# Designing a minibinder for a bacterial DUF4879 domain-containing protein

The target is a DUF4879 domain-containing protein from bacteria.

Target sequence: MKKNKLAILLSLASLFGVNAYAQTEKPQEAPAAKNALTAQSQLLPNPESPIRADEKALDIKSEIAYIPAPPLTNMWVYAVGSTTCGWEYTSNLPVTNCDHGGNLLRAAVLEIGYGFNPIAGMNGVTLPGSMYSSTPVCITGGYYTWPCAAGQIVVGSLKEYSLDGYQNGLFRYQNTSTNWPHNTISTQINIR

Starting binder sequence: NEEEDNREKKPQEIKRKEFLKFLEFFQELMKEFMKKMKKENLSLSDIQQLMYQLREIMEKEFQKFMRKYFGADGGFFDDDFDLFFFFRR

Predicted starting complex, target first:
Amino acid sequence: MKKNKLAILLSLASLFGVNAYAQTEKPQEAPAAKNALTAQSQLLPNPESPIRADEKALDIKSEIAYIPAPPLTNMWVYAVGSTTCGWEYTSNLPVTNCDHGGNLLRAAVLEIGYGFNPIAGMNGVTLPGSMYSSTPVCITGGYYTWPCAAGQIVVGSLKEYSLDGYQNGLFRYQNTSTNWPHNTISTQINIR
Amino acid sequence: NEEEDNREKKPQEIKRKEFLKFLEFFQELMKEFMKKMKKENLSLSDIQQLMYQLREIMEKEFQKFMRKYFGADGGFFDDDFDLFFFFRR
Repeated sequence: MKKNKLAILLSLASLFGVNAYAQTEKPQEAPAAKNALTAQSQLLPNPESPIRADEKALDIKSEIAYIPAPPLTNMWVYAVGSTTCGWEYTSNLPVTNCDHGGNLLRAAVLEIGYGFNPIAGMNGVTLPGSMYSSTPVCITGGYYTWPCAAGQIVVGSLKEYSLDGYQNGLFRYQNTSTNWPHNTISTQINIR
Repeated sequence: NEEEDNREKKPQEIKRKEFLKFLEFFQELMKEFMKKMKKENLSLSDIQQLMYQLREIMEKEFQKFMRKYFGADGGFFDDDFDLFFFFRR
């Protein structure tokens, strides 16, 4: 652990430099990037079914001044994407409605709060290094939104995982809260 | 025979102690980071953006820790293993 203190402090110094250049654009609707699955598309919120922020996420927004990070309180598989289906929004589904397949398979997890040990896997096999995107999530008008505008409080993240090489299977994701008592929560979906 | 049990269980106990030290280290670092950010008069939203980026770094460093001590490739996902339960007990 002593070696990690120096590496982390150096990374913090680079974060100051990155923020000097970073200007987050205001959240805007992407004009045509809805369900298509491409290597470069960022998954955007479904405008026809926005996700209402829960009460704990609203509390994070109001009480965060003295807490180092909001606790991990909720997660679910927000979408599953494939060459065959494009992105299917899967909140509250135990199994996908579309029969996914093709040479690309992806899962997007929406998690509220901060964790430090994200683990994603298929059929009981972990997939280290499979996260290809992590996007901060904020609240606008009582709903979870991304990308975040400048000045918004980050309450969670949308994490996208590559499952390429699979046609179907049980996707499982878990994470462990950065905050006491460091609880671990998980979510899963059967991908047809 | 507690002395012999301690020798046979020592690698697992070392893993637990190192995990708890890792959690305490990150909590302390985050608190020190927050104090520094407040001292530099950054807004709460700027502090939160930096904390989000710090979280991503913590995730990567923790995955390296897990690989070193548990042999997983930066992750651990097992039906019989609950990371929280393992380290809480």

Every structure here is a prediction, and every statement about binding is drawn from those predictions rather than from measurement.

## Helix 2 and the loop beyond it

Q: What happens when binder Glu59, in helix 2, is swapped to Arg?

A: The design ranks worse than the start, which remains the running best. Glu59 lies against target Phe116 and Pro118 and forms a salt bridge with target Lys159, although the like charge of target Glu111 is close. With Arg, the binder cannot be placed with confidence. The likely cost is turning an attraction to Lys159 into a repulsion.

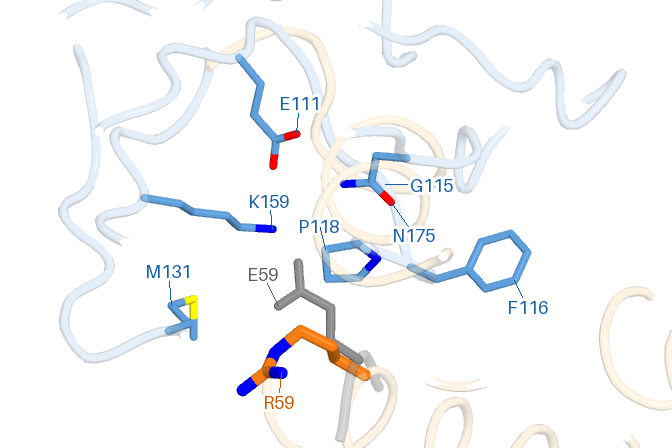
Glu59 to Arg, laid onto the earlier pose near target Glu111, Phe116, Pro118 and Lys159, with the old side chain gray, the new one orange and target residues blue. In every panel, a dashed line is a polar contact in that particular model; the text follows the consensus of the predictions, so the two can differ.

Q: How does binder Leu44 to Tyr, early in helix 2, fare?

A: Predicted affinity holds level, and the swap is not kept. Leu44 nestles against target Ile64, Ala65 and Ile153, whereas Tyr only grazes Ile67 and Ile153. Elsewhere, binder Gln49 gains hydrogen bonds to the target backbone at Ala149 and Gln152, which may offset the looser fit.

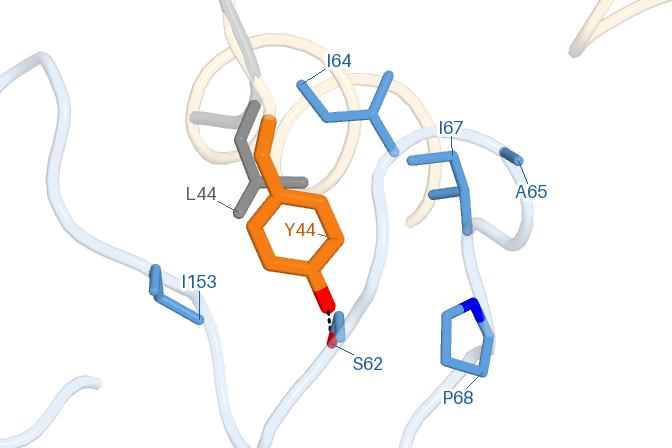
Leu44 to Tyr, with target Ile64, Ala65, Ile67 and Ile153.

Q: What about binder Tyr52 to Phe in helix 2, together with Phe76 to Trp in the loop?

A: The pair ranks about the same, so the start stays. Tyr52 hydrogen-bonds to target Ser134 and the backbone of Thr135. Phe, lacking the hydroxyl, gives up those bonds and the contacts with target Tyr114 and Val154, but still rests on Pro136 and Ser157. Trp76 keeps Phe76's contact with target Ile119 and also reaches Thr126 and Gln174. The swaps could each be neutral, or they could cancel.

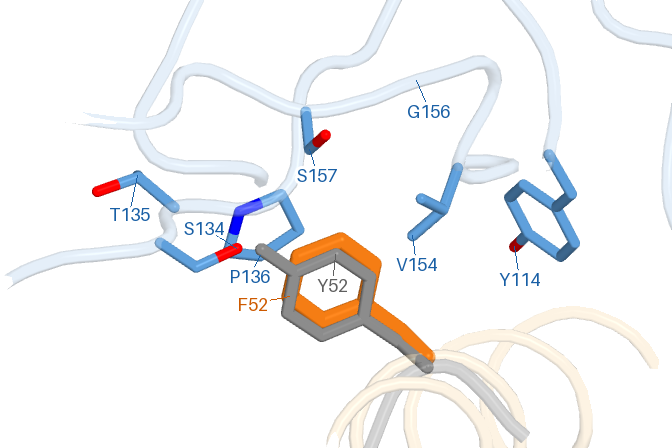
Tyr52 to Phe, with target Tyr114, Ser134, Thr135, Pro136 and Ser157.

Q: Does binder Asp73 to Asn, in the same loop, make a difference?

A: The swap is predicted to be harmless but no help, and is left behind. Asp73 just brushes target Pro128, while Asn73 hydrogen-bonds through its backbone to target Thr126. That bond does not use the side chain, and the lost negative charge seems to matter little.

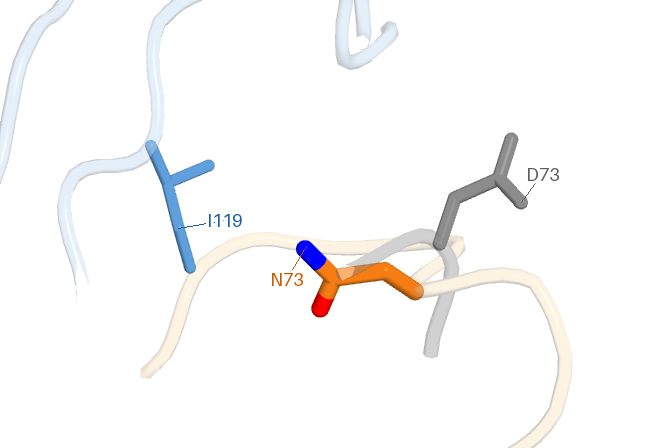
Asp73 to Asn near target Ile119, with the old binder laid onto the new pose.

Q: And binder Leu50 to Thr, in helix 2?

A: The calculation has no real preference, and the running best is unchanged. Leu50 has no consistent partner on the target. The smaller, more polar Thr touches target Leu15, as does binder Leu54, while binder Leu44 and Gln48 let go of target Ala65 and Ile64, respectively. Contacts appear to be traded for no net gain.

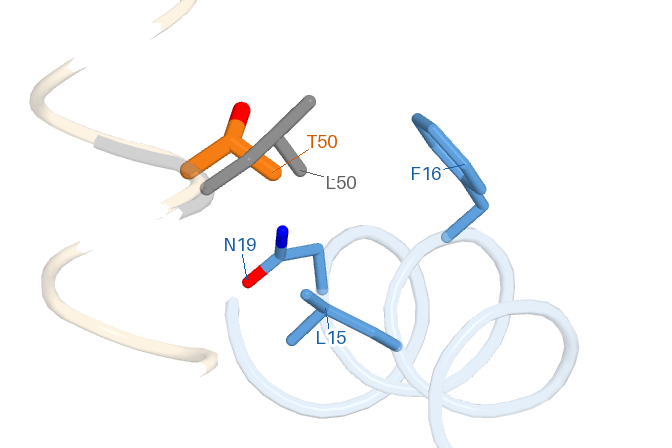
Leu50 to Thr, with target Leu15, Phe16 and Asn19.

## Polar and aromatic side chains along the helices

Q: What comes of binder Phe19 to Met in helix 1, combined with Gln48 to Arg in helix 2?

A: This design is inferior by the score and is dropped. Phe19 makes no lasting target contact, while Gln48 sits against target Ile64 and Ile153 and hydrogen-bonds to Tyr114. The new design has no reliable pose, so its contacts cannot explain the result or single out either swap.

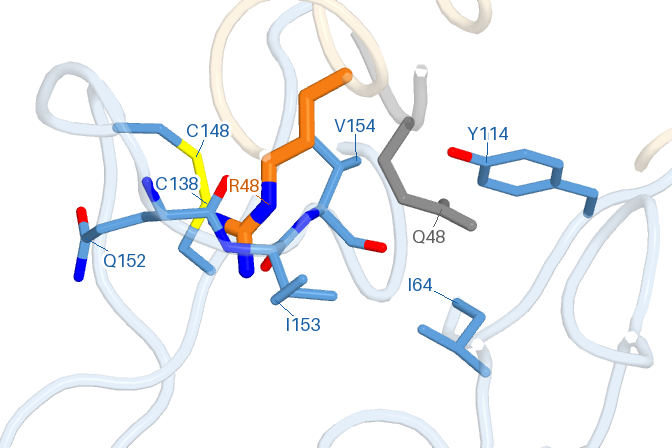
Gln48 to Arg, laid onto the earlier pose near target Ile64, Tyr114, Ile153 and Val154.

Q: How do binder Gln53 to Leu and Glu59 to Pro, both in helix 2, perform?

A: Predicted affinity falls, and neither is kept. Gln53 has no regular target contact, but Glu59 supplies the salt bridge to target Lys159, and the binder's position becomes uncertain after the swaps. Pro, like Arg earlier, removes the acid, and it also tends to break helices. That makes it the likelier cause, though Leu53 is not tested alone.

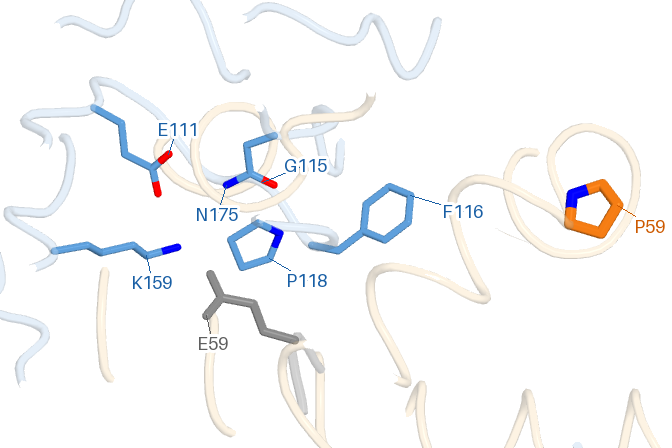
Glu59 to Pro, laid onto the earlier pose near target Phe116, Pro118 and Lys159.

Q: What follows from binder Phe62 to His, further along helix 2?

A: The calculation disfavors it, and the start remains the running best. Phe62 leans on target Phe116 and Asn117, and with His no dependable pose emerges. A smaller, more polar ring is probably a poor partner for the hydrophobic face of Phe116.

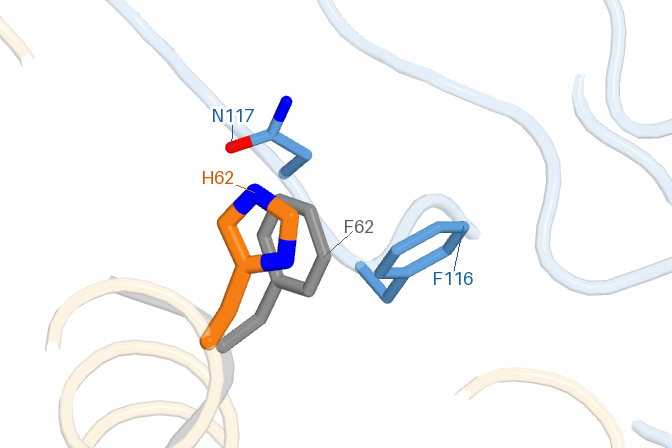
Phe62 to His, with target Phe116 and Asn117.

Q: Where do binder Phe25 to Lys in helix 1 and Arg55 to Asn in helix 2 lead?

A: The design ranks far better and becomes the running best, carrying both swaps forward. Arg55 lies on target Tyr114, but its positive charge is close to target Lys159. Asn keeps the Tyr114 contact, removes that repulsion and hydrogen-bonds to the backbone of target Gly115.

In helix 1, Phe25 touches target Ile8, whereas Lys25 lies against Phe16. Binder Leu29 and Lys36 also gain contact with target Leu12, and binder Phe33 with target Pro68. Charge relief and a reseated helix 1 are both plausible reasons, and the credit cannot be divided between the swaps.

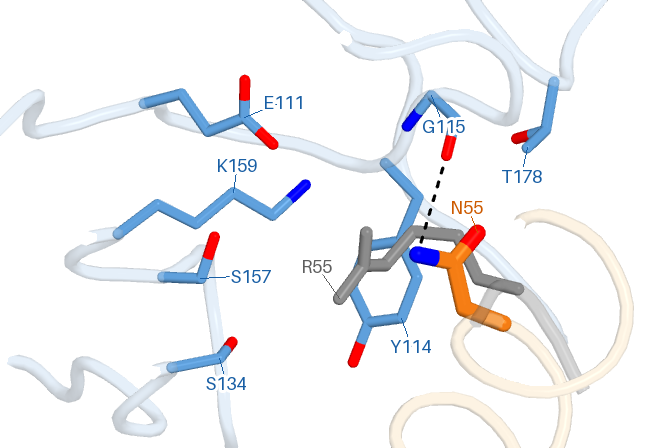
Arg55 to Asn, with target Tyr114, Gly115, Lys159 and Thr178.

## The surface around target Pro68

Q: What does binder Phe33 to His do in helix 1?

A: It is predicted to be harmful and is not adopted. Phe33 spans target Leu12 and Pro68. His keeps Leu12 and picks up Ile8 but loses Pro68, and binder Lys36 slips off Leu12. These nonpolar surfaces probably suit the larger, greasier ring.

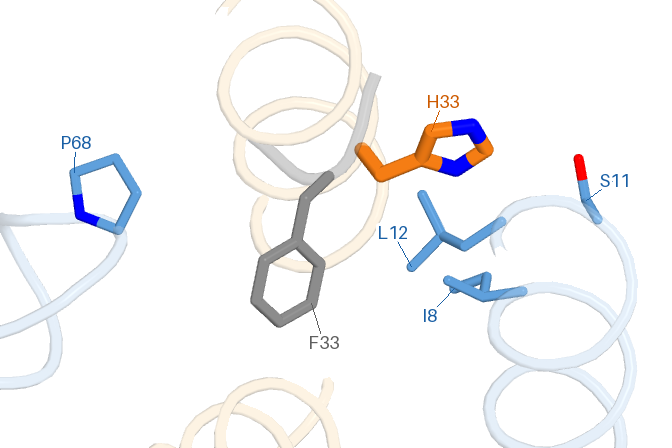
Phe33 to His, with target Ile8, Ser11, Leu12 and Pro68.

Q: How does binder Gln48 to Arg fare alone, on the current running best?

A: Predicted affinity rises, and this design takes over as the running best. Gln48 hydrogen-bonds to target Tyr114 and the backbone of Pro68. Arg instead bonds to the target backbone at Ile64, Ala65, Ile67 and Val154, and adds contact with Pro70. It retains the packing on Ile153 and Val154 and its own backbone bond to Tyr114.

Arg's long side chain ends in a group rich in hydrogen-bond donors, a good match for backbone carbonyls, which may explain the gain. The same swap ranked worse alongside Met19 in the starting binder, so its value seems to depend on the surrounding sequence.

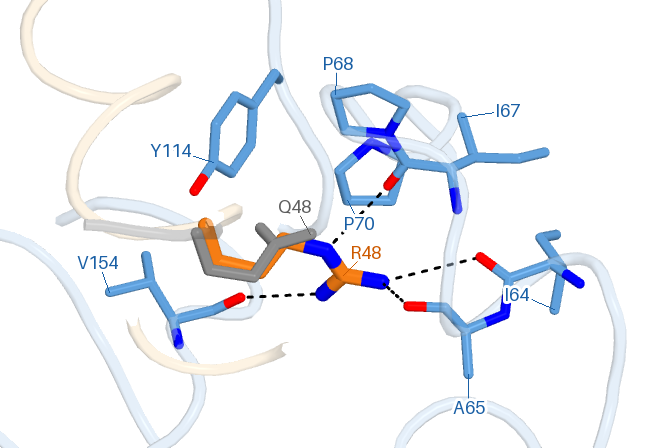
Gln48 to Arg, with target Ile64, Ala65, Ile67, Pro70, Tyr114 and Val154.

Q: What is the effect of binder Met34 to Val in helix 1, plus Asp82 to Leu in a loop?

A: The design is far inferior by the score and is set aside. Met34 rests on target Pro68, Asp82 has no persistent target contact, and the altered binder finds no trustworthy placement. Short, branched Val may miss Pro68 and suits helices less well than Met, but Leu82 could also contribute.

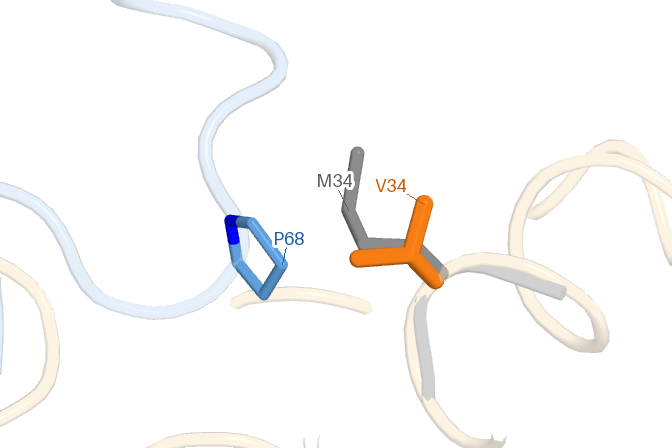
Met34 to Val, laid onto the earlier pose beside target Pro68.

## The binder's loop and flanking helices

Q: What happens with binder Gly74 to Val and Phe76 to Trp, both in the loop after helix 2?

A: Predicted affinity falls sharply, and the running best stands. Gly74 has no steady partner on the target, while the backbone of Phe76 hydrogen-bonds to target Gln174. The new complex is too uncertain to read contacts from. Gly permits backbone shapes that Val resists, so the loop may lose a turn it needs, though this design cannot separate the swaps.

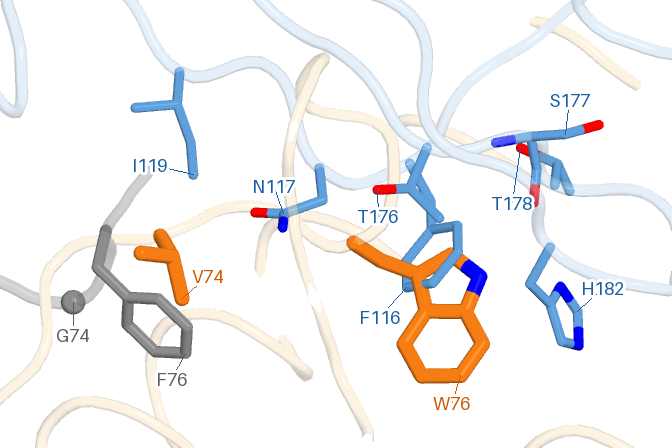
Gly74 to Val and Phe76 to Trp, laid onto the earlier pose near target Phe116, Asn117, Ile119 and Thr178.

Q: What does binder Phe19 to Met, in helix 1, do by itself?

A: The ranking hardly moves, and the swap is not taken up. Neither side chain keeps up a contact with the target, which fits the outcome. Met19 is therefore tolerated beside Arg48 here, and the contacts leave unexplained why that pair ranked worse in the starting binder.

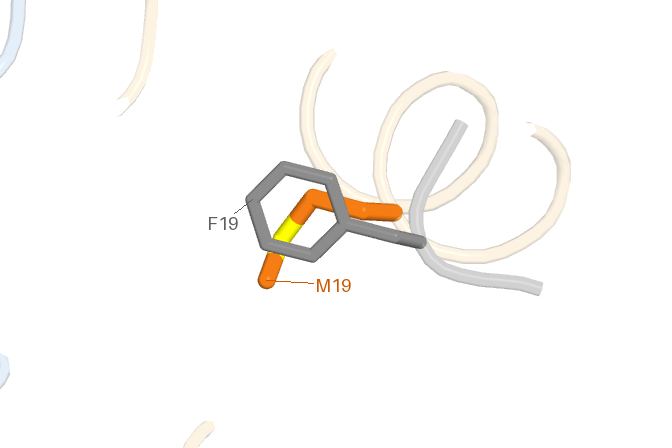
Phe19 to Met, with no target residue close enough to be drawn.

Q: And binder Phe76 to Trp on its own?

A: It is predicted to be harmless, without displacing the running best. Phe76's backbone bond to target Gln174 gives way to glancing contacts between Trp and target Ile119 and Gln174. Since Trp alone is tolerated, the sharp fall in the paired loop design points to Val74, either itself or in combination with Trp76.

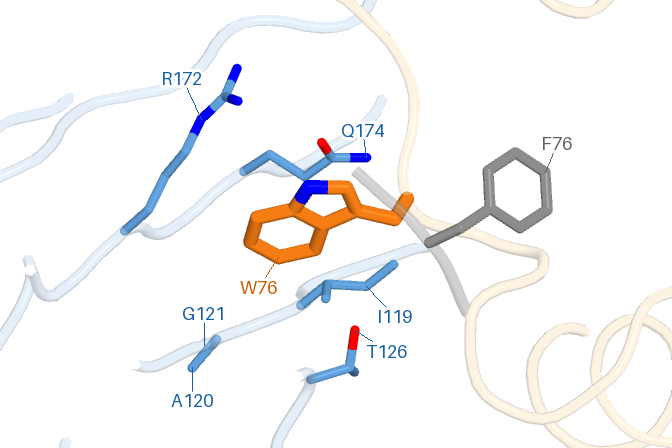
Phe76 to Trp, with target Ile119, Thr126, Arg172 and Gln174.

Q: What results from binder Arg48 to Gly with Leu50 to Val, both in helix 2?

A: The pair ranks worse and is not kept. Gly loses Arg48's hydrogen bonds and only skims target Ile64, Tyr114 and Val154. Leu50, which in the running best lies on target Ile8 and Leu9, becomes a Val touching Lys5. Binder Ser45 also loses its bonds to the backbone of target Gly151 and Gln152. Removing Arg48 is the likelier cause, as position 50 tolerated Thr in the starting binder, but Val50 may share the cost.

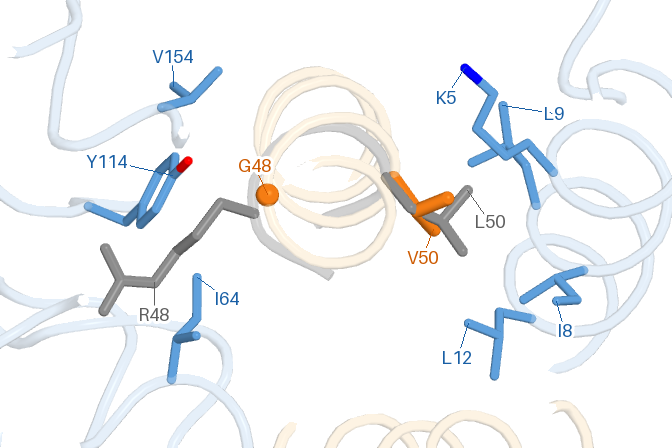
Arg48 to Gly and Leu50 to Val, with target Lys5, Ile8, Leu9, Ile64, Tyr114 and Val154.

## The whole interface

The best design overall carries Phe25 to Lys, Gln48 to Arg and Arg55 to Asn. It ranks far better than the start, and its interface is predicted with confidence.

Final binder sequence: NEEEDNREKKPQEIKRKEFLKFLEKFQELMKEFMKKMKKENLSLSDIRQLMYQLNEIMEKEFQKFMRKYFGADGGFFDDDFDLFFFFRR

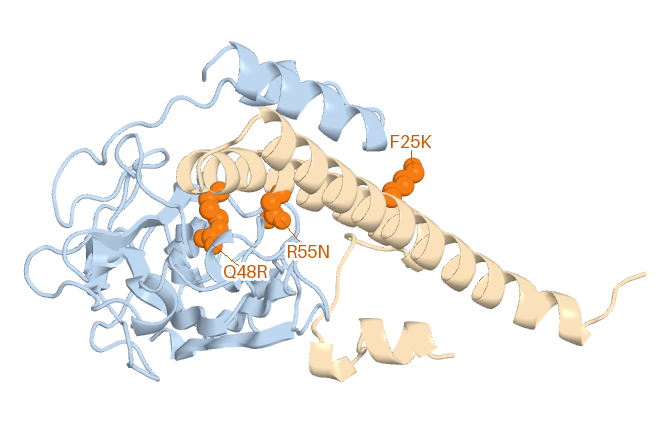
The final complex, with the target pale blue, the binder pale orange and the side chains that differ from the start as orange spheres.

The predictions favor a binder whose helix 2 supplies well-matched polar groups. Binder position 59 wants an acid facing target Lys159, and neutral Asn55 is favored near that same lysine, at least in company with Lys25. With those in place, Arg48 is preferred for reaching the target backbone around Ile64 to Ile67 and at Val154.

Hydrophobic side chains carry much of the remaining modelled interface: binder Phe33 across target Leu12 and Pro68, Met34 on Pro68, and Phe62 on Phe116. Binder Tyr52 also makes broad contact, though its hydroxyl may be dispensable. Binder positions 19, 44, 50, 73 and 76 tolerate the single swaps tried.

The calculation disfavors Arg at binder position 59 and His at 33 or 62. On the less certain evidence of paired swaps, it also argues against Pro at 59, Gly at 48, and Val at 34 or 74.